# Exploring a minibinder's interface with a Halobacteriales peptidase

A phenylalanine near the end of the target's chain supplied the only aromatic ring at a site otherwise rich in alanine, glycine and proline. The target was a Halobacteriales protein annotated as peptidase M10A and M12B, matrixin and adamalysin. All structures and binding effects described here were computed, not measured.

Target sequence: MNRRSFLKACVHAGSLGALANRHRTGDDSFDVRLWVTKDAARYGVASRAKEYVELAFGTVRDDLTVSLGGTVSVDREHGYRVMRSGEWPGLLAEGAAGGSDVDPVDDVNVLLTDGPMDTAPTGVGAAHVAAVGGARYLAALPRVAETAPVVPYSEPARVMQVLLHECGHAVGLSHDDGSVYTRGDAAIATPMISSYAWSEGYDPGSGACGAVGDLDAEHRRLSFLFSDCAAEAIADYDGELGVQTPFERHRGE

Starting minibinder, 66 residues: MKIDLKSIFNIDKSDGISAEELEKKLKKFLKKHGFEKLNELKDELKKHGFTKSAQSIIMLFVILIS

A model of the two together, with the target as the first chain:
Amino acid sequence: MNRRSFLKACVHAGSLGALANRHRTGDDSFDVRLWVTKDAARYGVASRAKEYVELAFGTVRDDLTVSLGGTVSVDREHGYRVMRSGEWPGLLAEGAAGGSDVDPVDDVNVLLTDGPMDTAPTGVGAAHVAAVGGARYLAALPRVAETAPVVPYSEPARVMQVLLHECGHAVGLSHDDGSVYTRGDAAIATPMISSYAWSEGYDPGSGACGAVGDLDAEHRRLSFLFSDCAAEAIADYDGELGVQTPFERHRGE
Amino acid sequence: MKIDLKSIFNIDKSDGISAEELEKKLKKFLKKHGFEKLNELKDELKKHGFTKSAQSIIMLFVILIS
């Protein structure tokens, strides 16, 4: 563990979380737990994914705790299907009911699979639950201390951004909370932007924050930091989610 | 009162309940009572000490298996 990761962990787990956190609604912390499938575990990327989750949410919440839940067995090695089938929510429900040592946390329960990333949908998030594919690609990511929060487009960075995207959905964020902004000759996508934002014919809508900037820019960049709107929503999150449905089919999502 | 949570979740739980068995019981609950009773199921989970997040996760599971 490098010094920067240790200091973040201390801030979230110890000195600030216990004393300063009366400004937040709900309990003492914003809890994220990551599990890996047996297939995903072979790449050893759980701790690396934790670093990027800490970067993204840690810039917004000072009460953040990110933990590793261990390895789970699944039949459906696919970031979308493992959720859509009910398999991952079922394993979490089993644990909550005392049937296993899968121990859900209050805010985000994310399963990292080694499922394919070349055909959407590749992940999903709702109701404190998230799942994504692409564990093999995360092995190429540098430690957080060795990267900028905005990076050139690459498959490893895209896969990590999908993970952050689905964690956002798990706490009630929508695509309207994302943005694409322009800096120099680059269009920079933030995590809540729909994966379809880069496709021809995408209609960005007219939401206040969900506006999509100039997609004609020469270069694509990815931000591991949430947009201002998404960050505000994460900061205001109080643990209450209504009935969540990750599968509204208006746009073929 | 109206919903026997012990029957659905094996709340007496020396070993708990597997996800597969839980799916079967929740499907049976839905066939018998319909979606109209989901709020009552959630209320019973709360009374039995399930956290808000666990309640939401279980409701998501019910929706996905239906």
């Amino acid at each position: 563990m490098n010094r920067r990761s240790f200091l973040k962990a201390c801030v979230h787990a110890g000195s600030l979380g216990a004393l300063a956190n009366r400004h937040r609604t709900g309990d003492d912390s914003f809890d994220v737990r990551l599990w890996v499938t047996k297939d995903a575990a072979r790449y050893g990327v759980a701790s690396r994914a934790k670093e990027y989750v800490e970067l993204a949410f840690g810039t917004v919440r000072d009460d953040l705790t990110v933990s590793l839940g261990g390895t789970v067995s699944v039949d459906r090695e696919h970031g979308y299907r493992v959720m859509r089938s009910g398999e991952w929510p079922g394993l979490l429900a089993e644990g909550a009911a005392g049937g296993s040592d899968v121990d859900p946390v209050d805010d985000v329960n994310v399963l990292l699979t080694d499922g394919p990333m070349d055909t959407a949908p590749t992940g999903v998030g709702a109701a404190h639950v998230a799942a994504v594919g692409g564990a093999r690609y995360l092995a190429a990511l540098p430690r957080v201390a060795e990267t900028a929060p905005v990076v050139p487009y690459s498959e490893p960075a895209r896969v990590m951004q999908v993970l952050l995207h689905e964690c956002g959905h798990a706490v009630g964020l929508s695509h309207d909370d994302g943005s694409v902004y322009t800096r120099g000759d680059a269009a920079i996508a933030t995590p809540m932007i729909s994966s379809y934002a880069w496709s021809e014919g995408y209609d960005p809508g007219s939401g206040a924050c969900g506006a999509v900037g100039d997609l004609d820019a020469e270069h694509r960049r990815l931000s591991f930091l949430f947009s201002d709107c998404a960050a505000e929503a994460i900061a205001d999150y109080d643990g209450e989610l209504g009935v969540q449905t990750p599968f509204e089919r208006h746009r073929g999502e | 009162m109206k919903i026997d949570l012990k029957s659905i979740f094996n709340i007496d739980k020396s070993d708990g309940i597997s996800a597969e068995e839980l799916e079967k019981k929740l499907k049976k609950f839905l066939k018998k009572h319909g979606f109209e009773k989901l709020n009552e199921l959630k209320d019973e989970l709360k009374k039995h000490g399930f956290t808000k997040s666990a309640q939401s996760i279980i409701m998501l599971f019910v929706i996905l298996i239906s």

The binder's fourth helix supplied most of the contacts, from K52 beside target E240 to L64 against that phenylalanine, F247. Its second helix added A19 and L22. Each candidate was compared with the incumbent, the best design so far, and every substitution was in the binder.

## Candidate 1: K13Y/I17S

The K13Y/I17S variant was predicted to bind more loosely. Loop position 13 had no steady contact as lysine or tyrosine. I17 had grazed target E94, A97 and G99, whereas the smaller, polar serine lost touch, and the binder shifted. Neither substitution could be blamed separately.

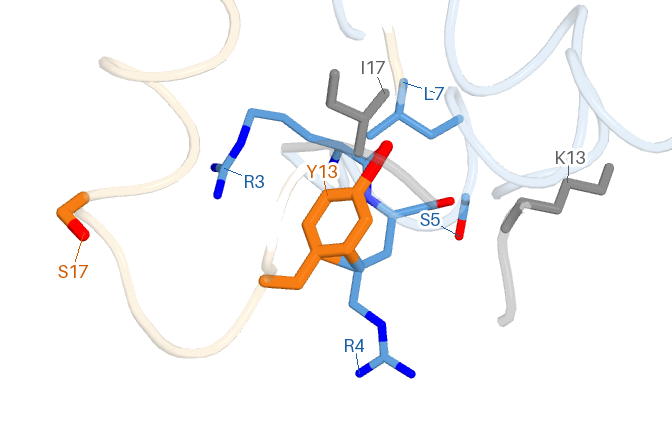
K13Y/I17S near target R3, R4, S5 and L7, with the old binder laid onto the new pose (old side chains gray, new ones orange, target residues blue). Dashes in these pictures mark polar contacts in a single prediction; the text follows the consensus of the predictions, so the two can differ.

## Candidate 2: K52M/A54N

Under K52M/A54N, predicted binding was far worse. K52 had formed a salt bridge with target E240, which neutral methionine cannot do, and A54 had brushed target A96. Losing the charge pair was a plausible cause, but no reliable pose emerged to check.

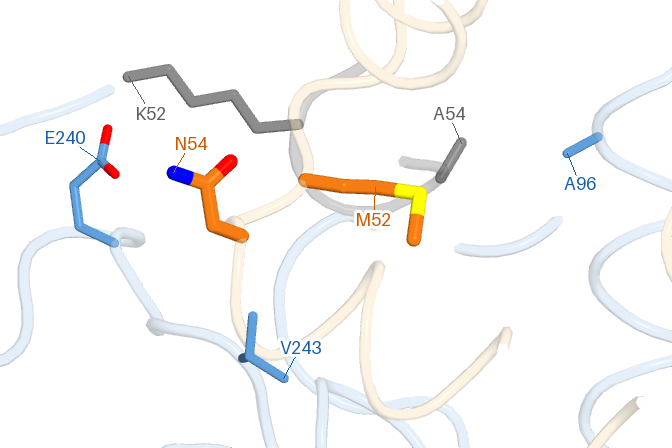
K52M/A54N overlaid on the earlier pose, with target A96, E240 and V243.

## Candidate 3: L22F/L60Q/I65F

With L22F/L60Q/I65F applied, modelled binding was sharply reduced. L22 had rested on target A93, I65 had skimmed S85, and L60 had nestled among M83, P89, A127 and V129. Polar glutamine seemed a poor match for that greasy patch, though the added rings could also have interfered. The variant could not be placed with confidence.

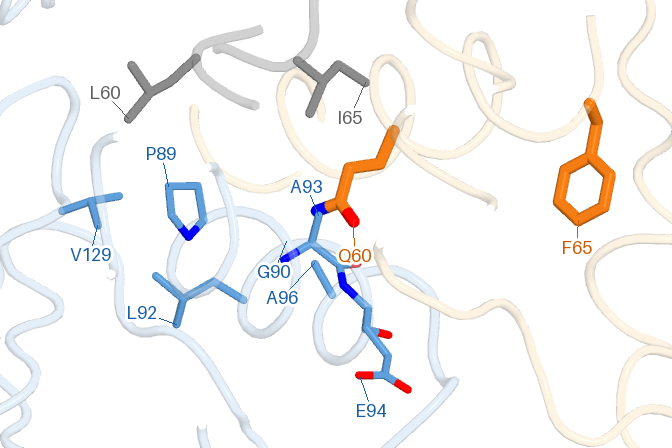
L60Q and I65F overlaid on the earlier pose, with target P89, L92, A93 and V129.

## Candidate 4: K13R/S53A

The predicted grip of K13R/S53A tightened. Position 13 still had no steady partner. A53 gave up serine's hydrogen bond to target D106 but stayed against D106 and H128. Perhaps alanine's preference for helices outweighed that bond, although its effect was not isolated. This became the incumbent.

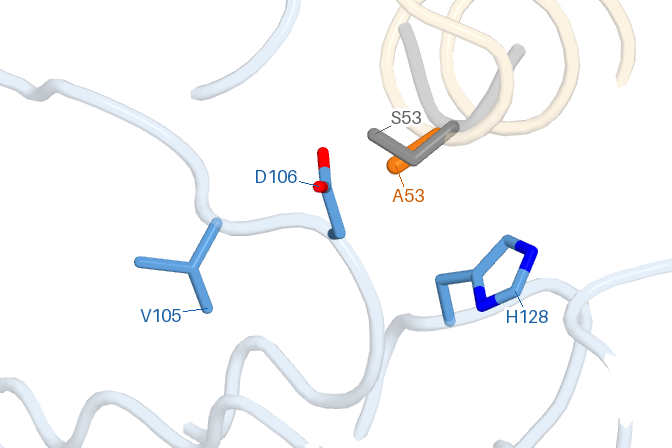
S53A beside target V105, D106 and H128.

## Candidate 5: A54Q/S56I

A54Q/S56I was computed to destabilize binding. Both larger side chains turned glancing contacts into packing, Q54 against target A96 and I56 against A127, H128 and V243. Elsewhere, binder A19 lost target G90. More contact locally did not add up to a better design.

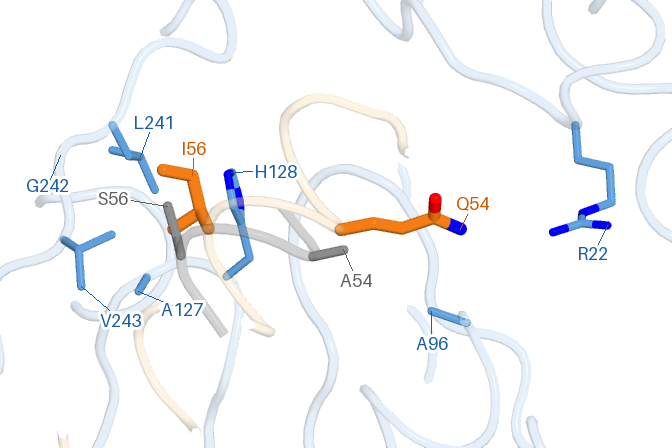
A54Q/S56I with target A96, A127, H128 and V243.

## Candidate 6: N10G/S56I

The N10G/S56I variant showed greatly reduced predicted binding. I56 again leaned on target A127 and H128, while loop position 10 had no steady contact before or after. The pose moved. Glycine might have loosened the loop, but the contacts did not explain so large a drop.

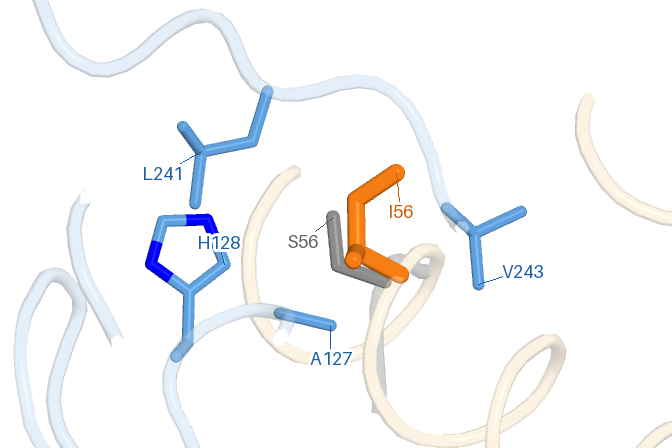
S56I with target A127, H128, L241 and V243, the old binder laid onto the new pose.

## Candidate 7: L22E/L64G

L22E/L64G was predicted to bind much more loosely. The binder shifted, and E22 traded leucine's packing on target A93 for a salt bridge with R84. L64 had covered target R84, G86 and F247, whereas glycine only grazed P246. Binder A19 also lost target G90 and E94. The new charge pair apparently could not make up for the lost packing.

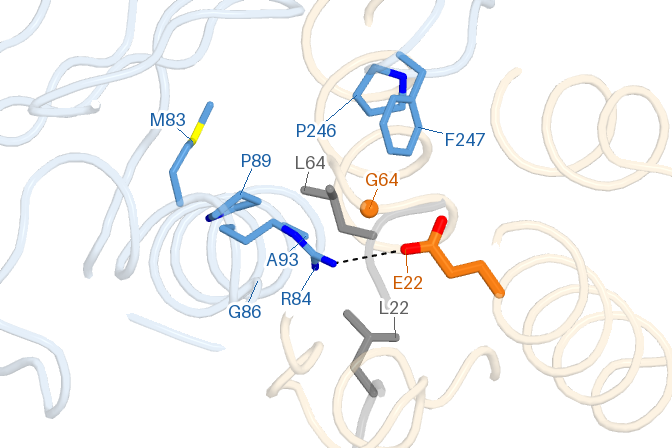
L22E/L64G with target R84, G86, A93, P246 and F247.

## Candidate 8: A19M/I57L/F61L

Under A19M/I57L/F61L, computed binding was far worse. A19 had sat against target G90 and E94, I57 against P89, L92 and V129, and F61 against G86, P89 and G90. All stayed hydrophobic, so size or shape was the likelier problem. Without a dependable pose, the culprit remained unclear.

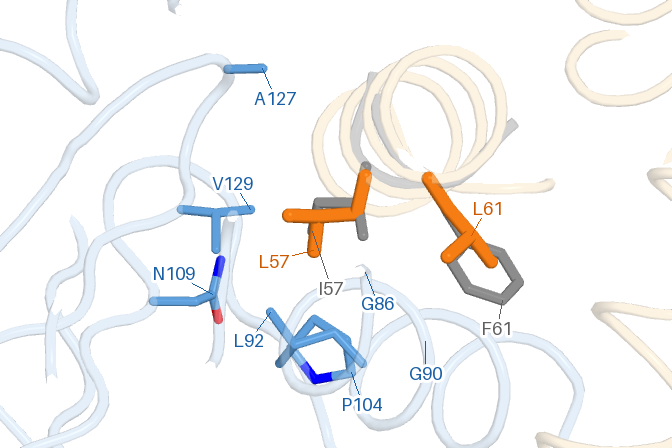
I57L and F61L overlaid on the earlier pose, with target G86, G90, L92 and V129.

## Candidate 9: E20K/E23I/F61L

With E20K/E23I/F61L applied, predicted binding was enhanced. Neither glutamate on the second helix had held a steady contact. Now K20 formed a salt bridge with target D75, and I23 lightly touched G86. L61 kept phenylalanine's partners, target G86, P89 and G90, while binder A19 gained target L91.

The charge reversal offered an attractive explanation, but credit belonged to the set. F61L's presence here also suggested that it had not sunk candidate 8 alone. All three substitutions joined K13R/S53A in the new incumbent.

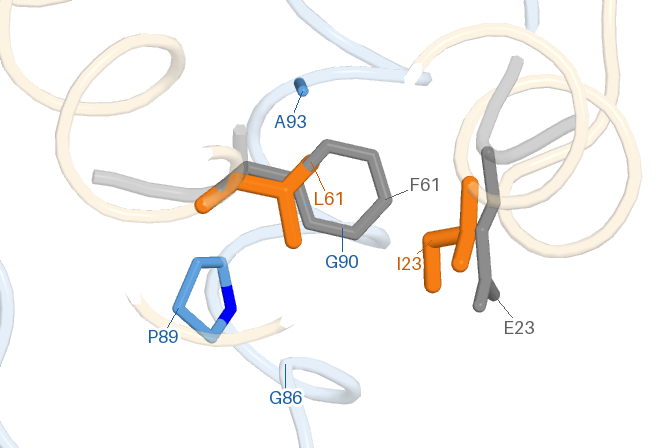
E23I and F61L with target G86, P89, G90 and A93.

## Candidate 10: A19N/I57V/L64E

The modelled grip of A19N/I57V/L64E loosened drastically, leaving no trustworthy pose. Asparagine added polar bulk where A19 had met target G90, L91 and E94. Valine shortened the side chain facing target P89, L92 and V129, and glutamate put a charge where L64 had met M83, R84 and F247. Any of these could have spoiled the fit.

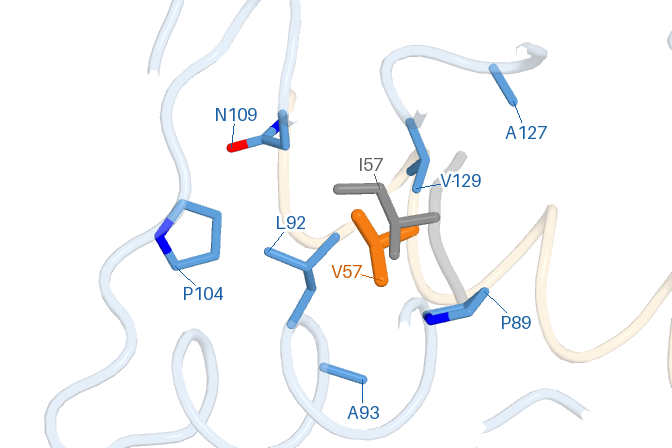
I57V with target P89, L92, A93 and V129.

## Candidate 11: S18N/L61T/L64F

S18N/L61T/L64F was predicted to be strongly destabilizing for binding. N18, like serine, only brushed target E94. T61 hydrogen-bonded to the backbone of target P89 but lost leucine's packing on G86 and G90. F64 kept target M83 and R84 but lost F247, and binder L60 came off M83. The hydrogen bond seemed poor compensation for that nonpolar contact.

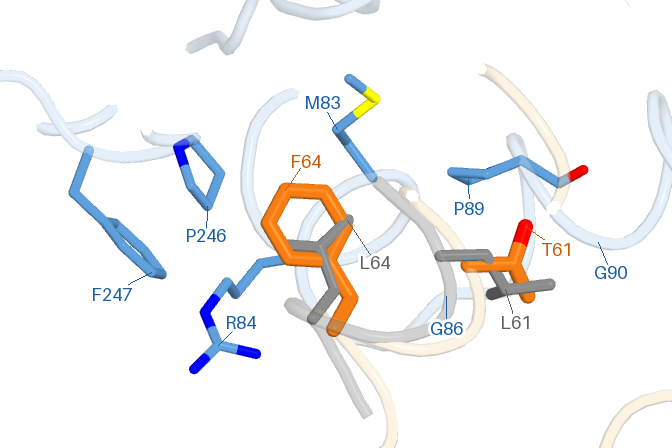
L61T and L64F with target M83, R84, P89, G90 and F247.

## Candidate 12: I17V/S56I

The I17V/S56I variant showed a steep fall in computed binding and had no convincing pose. Both sites had been peripheral, with I17 skimming target E94 and G99, and S56 skimming A127, H128 and G242. Such light contacts did not account for the result.

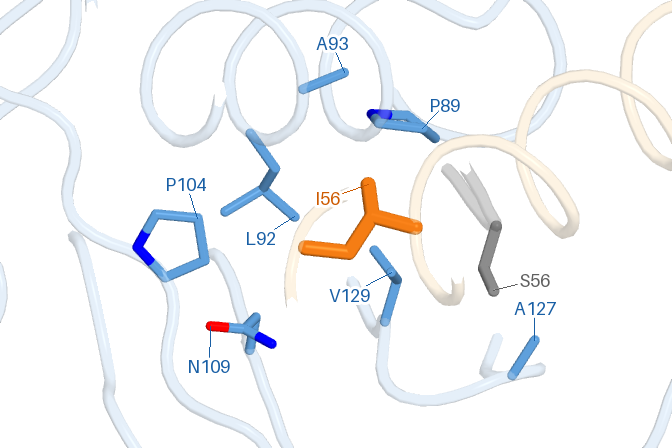
S56I shown with target P89, L92, A127 and V129.

## Candidate 13: I17V/A54Q

I17V/A54Q was predicted to bind about as well as the incumbent, which stayed in place. The pose shifted, V17 remained in faint contact with target E94 and G99 and reached A97, and Q54 pressed on A96 where alanine had merely grazed it. Valine was thus tolerable at 17, at least in this pairing.

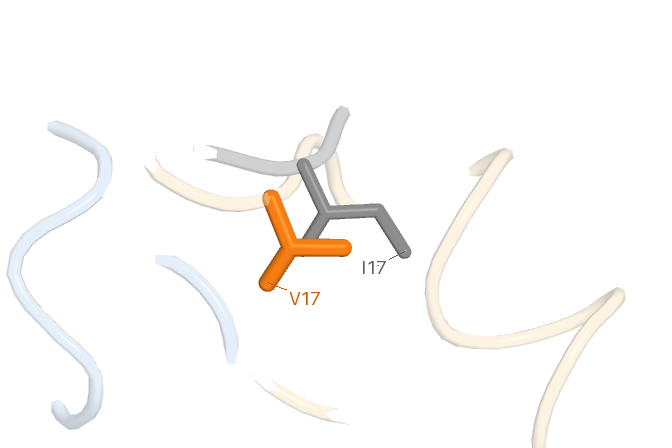
I17V, with no target residue close enough to be drawn.

## Candidate 14: K37A/A54Q/S56I

Under K37A/A54Q/S56I, modelled binding was essentially unaffected, and the incumbent remained. Position 37, on the third helix, had no steady contact either way. Q54 again packed against target A96, and I56 against A127 and H128. That pair had fared worse in candidate 5, so its cost apparently depended on K37A or on the changed incumbent.

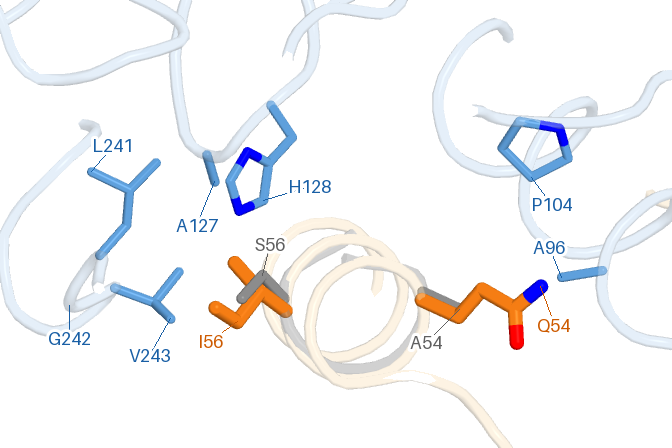
A54Q and S56I with target A96, A127, H128 and G242.

## Candidate 15: K42E/L61W/L64F

With K42E/L61W/L64F applied, expected binding was greatly reduced. E42 lost lysine's slight touch on target G242. W61 kept leucine's partners and added target A93, but F64 again lost F247. Binder L60 left target M83, and the K20 salt bridge to target D75 disappeared. The larger rings may have pushed neighboring contacts out of place.

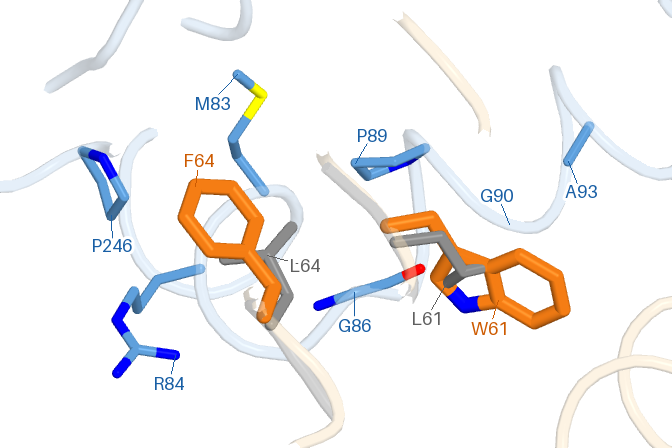
L61W and L64F with target M83, R84, P89 and A93, the old binder laid onto the new pose.

## Candidate 16: A19D/A53T/S56T

The predicted grip of A19D/A53T/S56T loosened. T53 added a hydrogen bond to the backbone of target D106, and T56 settled more firmly than serine on A127 and H128. D19 kept alanine's backbone hydrogen bond to target E94 but brought a negative charge close to E87 and E94. Repulsion plausibly outweighed the gains.

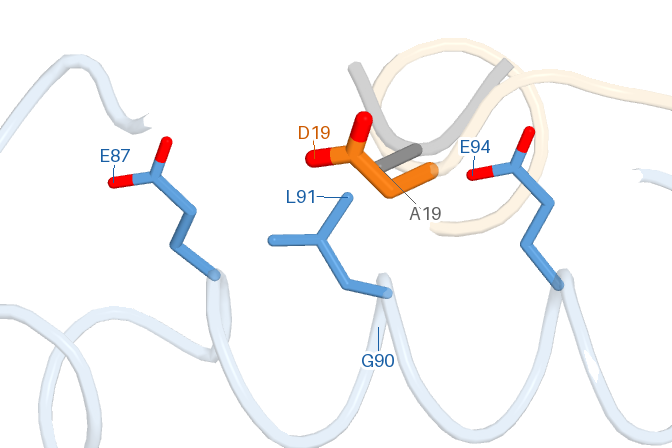
A19D with target E87, G90, L91 and E94.

## What the target wants

The best design was candidate 9, carrying K13R/E20K/E23I/S53A/F61L. It was predicted to bind far better than the start, with a confidently modelled interface.

Final sequence: MKIDLKSIFNIDRSDGISAKELIKKLKKFLKKHGFEKLNELKDELKKHGFTKAAQSIIMLLVILIS

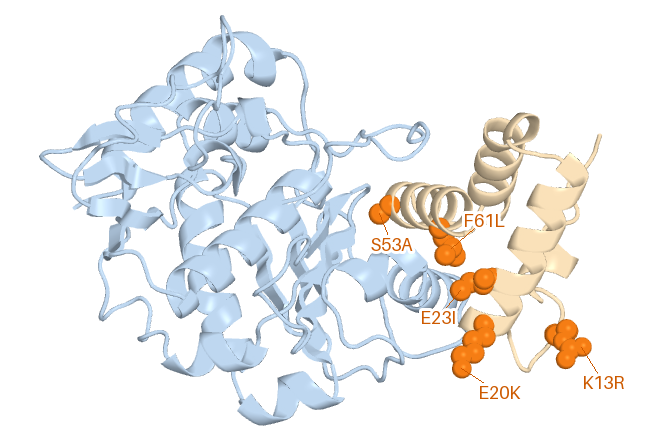
The final complex, with the target pale blue, the binder pale orange and side chains that differ from the start as orange spheres.

The predictions favored a medium-sized aliphatic face on the binder's fourth helix: I57 against target P89, L92 and V129, L60 against M83, A126, A127 and V129, L61 against G86, P89 and G90, and L64 against M83, R84 and F247. Nonpolar L22 and F50 covered target A93, A96 and A97. Small alanines suited position 19, against target G90, L91 and E94, and position 53, against D106 and H128. Lysines at 20 and 52 complemented target D75 and E240.

Because substitutions always came in groups, these preferences were inferences. The predictions argued against polar replacements on the hydrophobic face, losing the charge at 52, placing an acid at 19, and changing L64, where every variant fared far worse. Extra bulk at 54 and 56 added contact but never improved predicted binding.